Designing a minibinder for a Streptomyces MbtH-like domain-containing protein

Target, the MbtH-like domain-containing protein: MKCSARLTNSFAGEWELYVVTDGTSLDWPEHSFERTAPVPTLQERADALALLGYSVADEVAWEWQEIPSGVMDRVELLASVNVQPMGGAA

Starting binder: HKFLFEEESFFSKESEEIVDKFIKKLVKNIGDPNVVDELLSQFVSNYKNDINILIVLMRRLFELLQTIGNEIVSKILQKNIKQVFLLIHQ

This is the structural model for those sequences.
């Protein structure tokens, strides 16, 4: 089963990663990097995903977009990538 | 005026009415994060192919976010804004 992982700096400028699963957003697994900079490296993202129980497909690059900063006067970024559950037959 | 301009104006106003009715329902339930999350998930799913609705929804969610003091609800809104943003730009 494929899920989408999201990396964003929209929560007080801190980098967070979460996985969009079948549930609603309260059910989505998440990990905070607890920093505003630098952007998490590919290894840090992979390690965070592994803590959440997911892995990135071998050939996949993260897709980056700038998202509107609504009422906040800052640049917000959103990256996404397809992931799959770790541990085998899922 | 052209039929195209009238049609765009009509869809925009009708889209605003649909979304504003939904936002009122969301605000009525703002004290229950699980209900807010479920309502947003269902609405986004129902309108995932209607770009006019999604654009208005994103604007209204940004506006609502400015008034929200509850961190859980704020995070629900922000995650759903990102879902909507990706649907608009797919």
């Amino acid at each position: 089963m494929k899920c989408s992982a999201r990396l964003t700096n929209s929560f007080a400028g801190e980098w967070e990663l979460y996985v969009v699963t079948d549930g609603t957003s309260l059910d989505w697994p998440e990990h905070s990097f607890e920093r505003t900079a630098p952007v998490p490296t590919l290894q840090e993202r992979a390690d965070a995903l592994a803590l959440l129980g997911y892995s990135v497909a071998d050939e996949v690059a993260w897709e980056w977009q700038e998202i509107p900063s609504g009422v906040m006067d800052r640049v917000e970024l959103l990256a996404s990538v397809n992931v799959q559950p770790m541990g085998g037959a899922a | 005026h052209k039929f195209l301009f009238e049609e765009e104006s009509f869809f925009s106003k009708e889209s605003e009415e649909i979304v504003d009715k939904f936002i009122k329902k969301l605000v009525k339930n703002i004290g229950d994060p699980n209900v807010v999350d479920e309502l947003l998930s269902q609405f986004v799913s129902n309108y995932k192919n209607d770009i006019n609705i999604l654009i208005v929804l994103m604007r209204r969610l940004f506006e609502l976010l400015q008034t929200i003091g509850n961190e859980i609800v704020s995070k629900i809104l922000q995650k759903n804004i990102k879902q909507v943003f990706l649907l608009i730009h797919q």

All structures here are modeled, so read every effect on binding as a prediction rather than a measurement.

1. Q: What happens when the starting binder, the first parent, receives P33L in helix 2, F62I in helix 3 and F85E in helix 4? A: The changes are predicted to impair binding severely. In the parent, P33 grazes target L26, F62 rests on target P68, and F85 covers target Q65, I67 and P68. The new design cannot be placed reliably and is discarded. A charge on that largely nonpolar patch may be costly, but no change is tested alone.

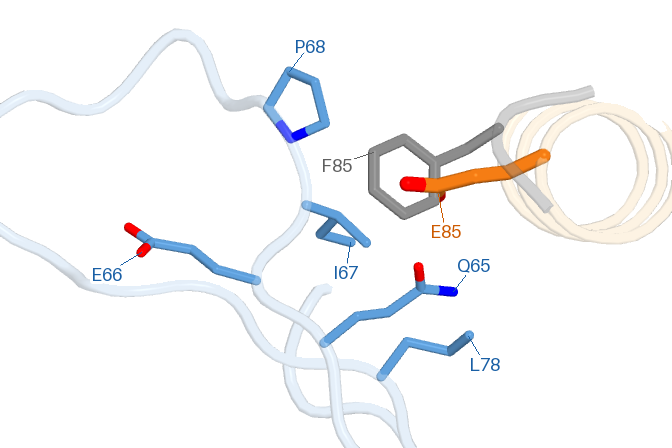
F85E near target Q65, I67 and P68, with the old side chain gray, the new one orange and target residues blue. These views use one predicted model apiece and draw its polar contacts as dashes; the discussion ignores those that don't recur across predictions.

2. Q: How does D37M, in helix 2, fare alone? A: By the model, this design is far less likely to bind, so the parent stays. D37 hydrogen-bonds to target T24 and S25 and to the backbone of S25 and L26. Methionine has no carboxylate to accept those bonds, which probably explains why no dependable pose emerges.

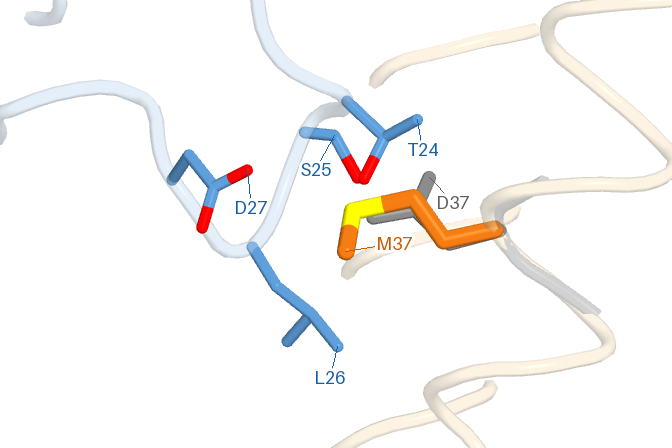
D37M overlaid on the parent's pose, beside target T24, S25 and L26.

3. Q: What follows from E38S in helix 2 with K75F and L86A in helix 4? A: Binding is predicted to be greatly impaired, and the changes are dropped. E38 only brushes target T24, but K75 lies against target F11 and forms salt bridges with E16 and E30, while L86 contacts target R6 and L78. Losing the charge, the bulk or both could explain the lack of a reliable pose.

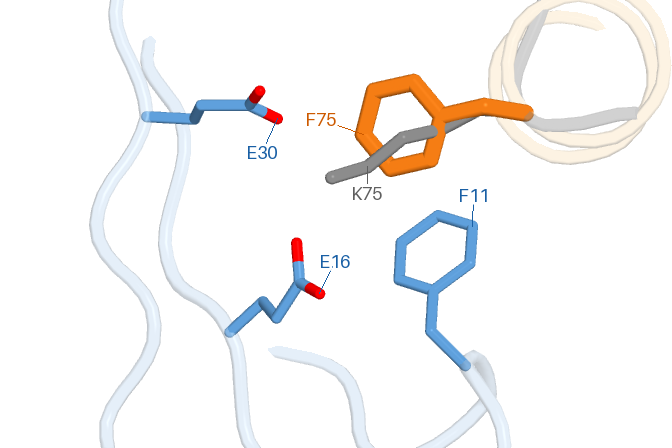
K75F overlaid on the parent's pose, near target F11, E16 and E30.

4. Q: What does K82H do in helix 4? A: It is predicted to improve binding greatly, and this design becomes the parent. Like lysine, histidine touches target T8 and L78 and hydrogen-bonds to S10. It trades contact with target I67 for F11 and adds a hydrogen bond to Y18, while binder Q78 gains one to the target's S10 backbone. A compact, polar ring seems to suit this mix of aromatic and hydroxyl groups.

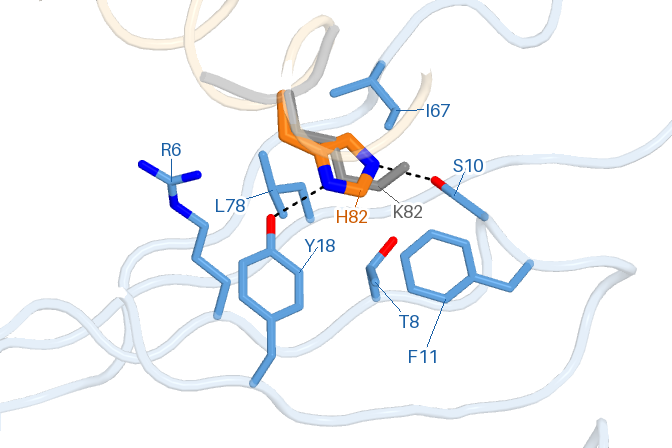
K82H among target T8, S10, F11, Y18, I67 and L78.

5. Q: How do Q66R in helix 3 and K75Y and L86M in helix 4 compare with the new parent? A: They make binding much less likely, by the model, and are not kept. Binder Q66 previously grazed target V71; now the pose shifts and none of the changed residues holds a stable contact. Binder Q78, K79 and H82 also leave target F11. Losing the K75 salt bridges is one plausible cause.

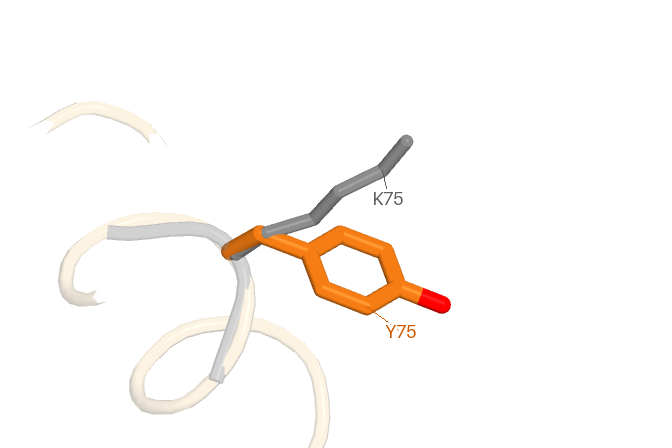
K75Y, with the parent overlaid on the new pose and no target residue near enough to draw.

6. Q: What is the effect of L86F, in helix 4? A: Predicted binding is about the same, so L86 stays. Phenylalanine keeps the contacts with target R6 and L78 and reaches S80, while binder Q83 picks up target W28. The site apparently accepts a larger hydrophobic group without rewarding it.

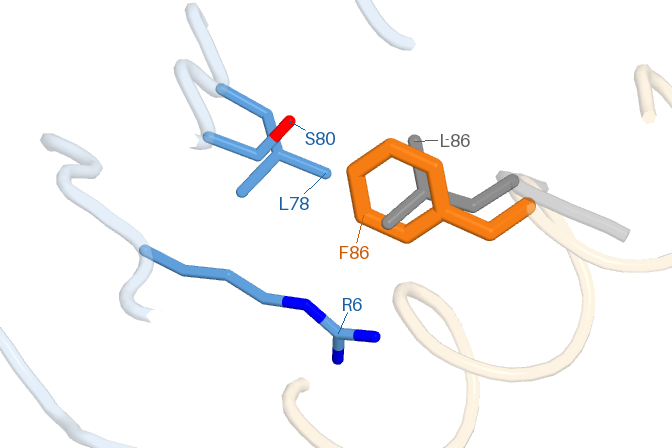
L86F beside target R6, L78 and S80.

7. Q: What if helix 4 takes K75N, H82M and L86E together? A: The model makes this design far less likely to bind, and the parent stands. No trustworthy pose is found. The changes remove the charge facing target E16 and E30, remove the ring bonding to target S10 and Y18, and replace the leucine on target L78 with an acid. Any of these could contribute.

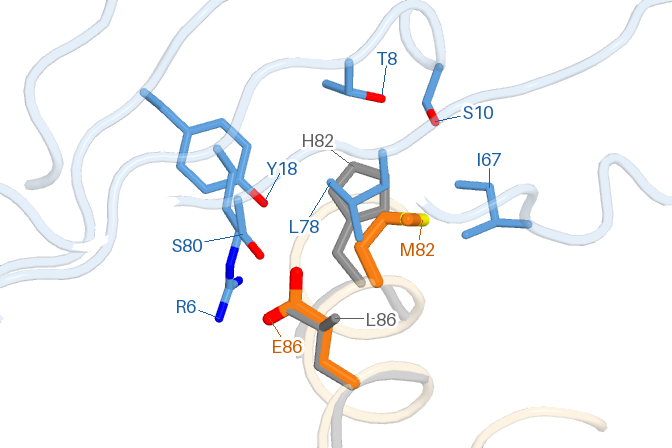
H82M and L86E overlaid on the parent's pose, near target R6, S10, Y18 and L78.

8. Q: What comes of D37L and E38Q in helix 2 with K75Y in helix 4? A: They are predicted to impair binding sharply and are discarded. The model cannot settle on a pose. Leucine cannot reproduce the hydrogen bonds from D37 to target T24, S25 and L26, and tyrosine cannot form salt bridges with target E16 and E30. Both losses may matter, although their effects are not separated.

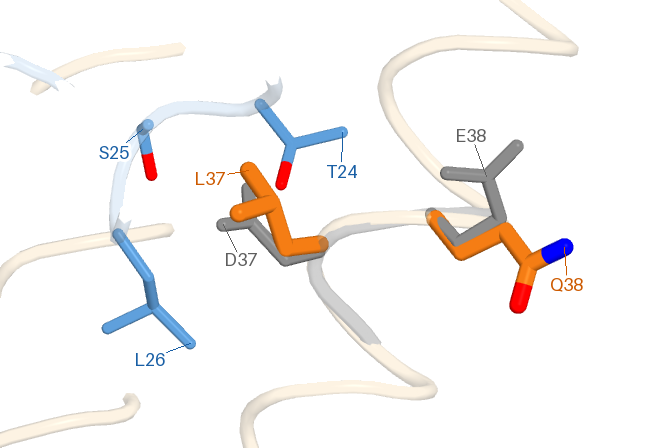
D37L and E38Q overlaid on the parent's pose, beside target T24, S25 and L26.

9. Q: How does N34F, in helix 2, affect the design? A: By the model, it is about as likely to bind as the parent, which stays. Asparagine only skims target L26, whereas phenylalanine packs against it. This added hydrophobic contact may be too peripheral to matter.

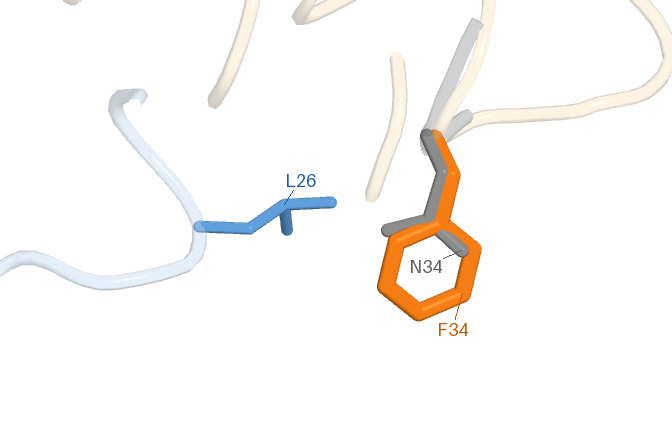
N34F beside target L26.

10. Q: What results from M58F and F62N in helix 3 with Q78S in helix 4? A: The combination is predicted to improve binding and becomes the parent. M58 has no lasting contact, but F58 lies on target I67 and P68. Binder position 62 moves from target P68 to S69, and S78 keeps touching target F11 but loses the bond to the S10 backbone. Relocating the aromatic ring may cover the nonpolar patch better, though no single change can take the credit.

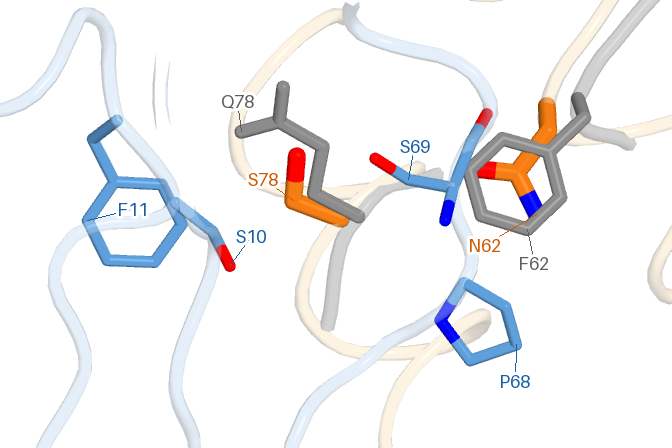
Q78S and F62N with target S10, F11, P68 and S69.

11. Q: What about E7N in a loop, K28E in helix 1 and Q83E in helix 4? A: Predicted binding hardly moves, and the parent is retained. Binder positions 7 and 28 make no consistent contact before or after. E83 replaces a hydrogen bond to target R6 with a salt bridge and touches target W28. The contacts do not explain why this brings no gain.

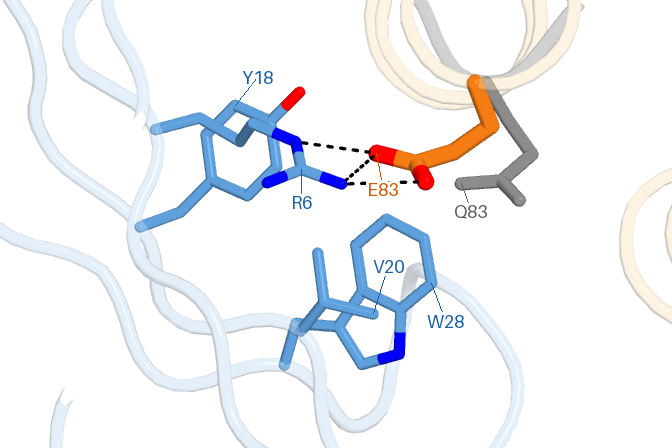
Q83E near target R6, Y18, V20 and W28.

12. Q: What does L65K do in helix 3? A: It leaves predicted binding essentially unchanged and is not carried forward. Leucine has no regular partner on the target, while lysine hydrogen-bonds to the target's S10 backbone and forms a salt bridge with target E76. The cost of stripping water from these groups may offset the benefit.

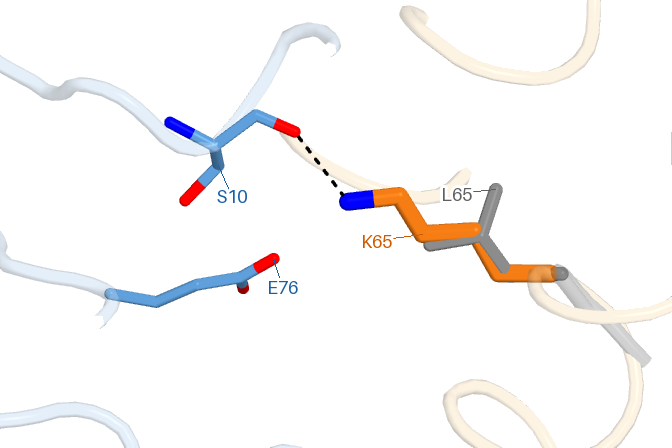
L65K with target S10 and E76.

13. Q: How does N62Q, in helix 3, fare? A: The design is about equally likely to bind, by the model, so N62 stays. The longer amide exchanges packing against target S69 for a hydrogen bond to the target's P68 backbone, apparently an even trade.

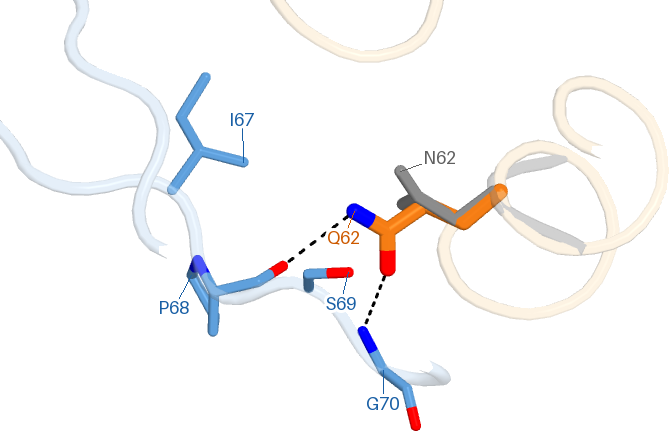
N62Q near target I67, P68, S69 and G70.

14. Q: What happens with F5Y in a loop, E38Y in helix 2 and K79S in helix 4? A: A large impairment of binding is predicted, and the design is dropped. It has no convincing pose. In the parent, F5 lacks a stable contact and E38 just reaches target T24, but K79 nestles among target F11, Y18, S25 and W28 and pairs with E30. Losing that long, charged side chain is the likeliest cause, though it is not isolated.

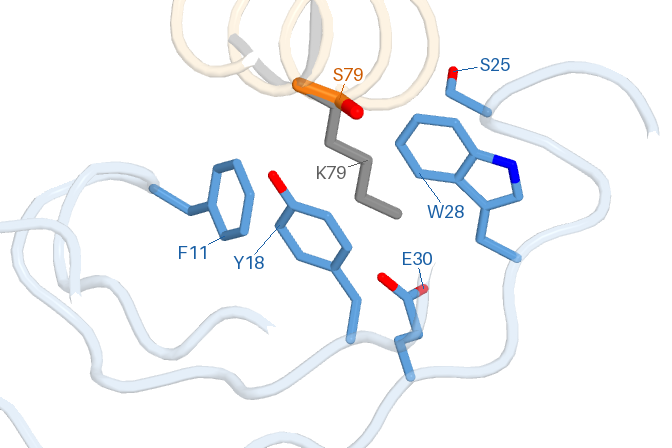
K79S overlaid on the parent's pose, among target F11, Y18, S25, W28 and E30.

15. Q: What is the effect of D37Q, in helix 2? A: It is predicted to impair binding, so D37 stays. Glutamine still touches target T24 and hydrogen-bonds to S25, but loses the bonds to T24 and to the backbone of S25 and L26. Its remaining polar contact may explain why it does less harm than methionine.

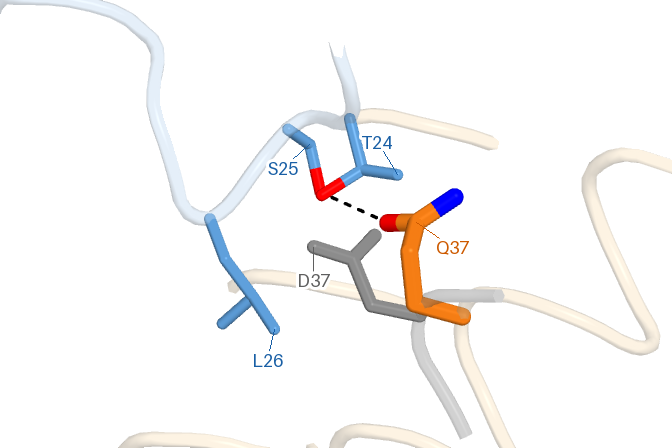
D37Q beside target T24, S25 and L26.

16. Q: What follows from N34K, in helix 2? A: The model predicts no clear difference in binding, and the parent stays. Lysine, like asparagine, only grazes target L26. Together with N34F, this suggests a tolerant position.

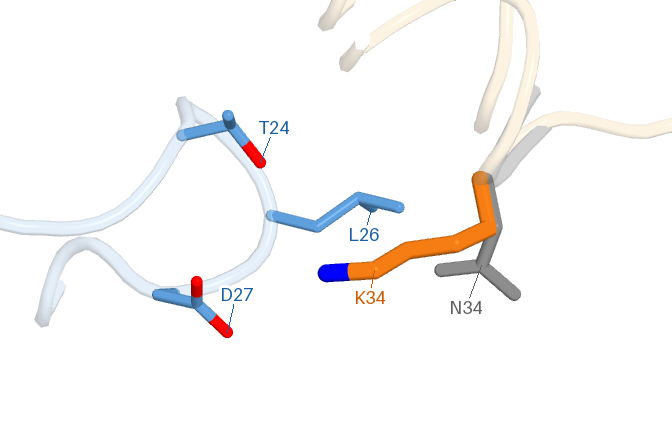
N34K near target T24, L26 and D27.

The best design overall is design 10, which carries M58F, F62N, Q78S and K82H. It has a confidently modeled interface and is predicted to be far more likely to bind than the starting binder.

Final binder: HKFLFEEESFFSKESEEIVDKFIKKLVKNIGDPNVVDELLSQFVSNYKNDINILIVLFRRLNELLQTIGNEIVSKILSKNIHQVFLLIHQ

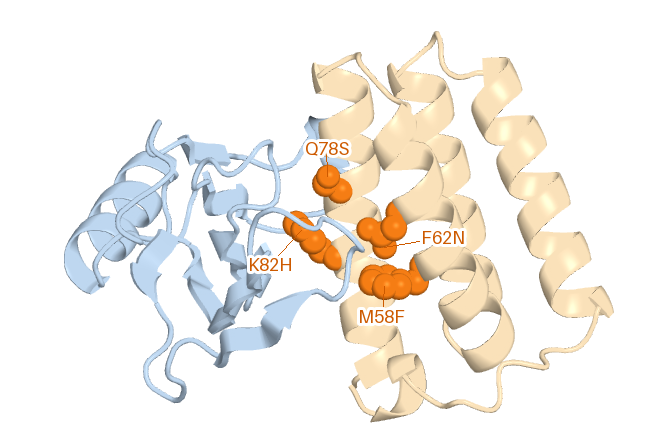
The final complex, with the target pale blue, the binder pale orange and side chains that differ from the start as orange spheres.

The predictions favor an interface carried by binder helix 4, supported by helices 2 and 3. Single changes give the clearest guidance: a short carboxylate at binder position 37 to bond with target T24, S25 and L26, and histidine at 82 to bond with target S10 and Y18 while touching F11.

Combined changes suggest, less firmly, keeping lysines at binder positions 75 and 79, where they lie against target aromatics and reach target glutamates. They also favor aromatic rings at 58 and 85 around target P68. Binder position 86 accepts leucine or phenylalanine against target R6 and L78, and 62 accepts either amide.

By the model, avoid replacing binder D37, and be wary of removing the charge at 75 or 79, shrinking 86, or putting acids at 85 or 86. Extra contacts at binder positions 34, 65 and 83 bring no predicted gain in these designs.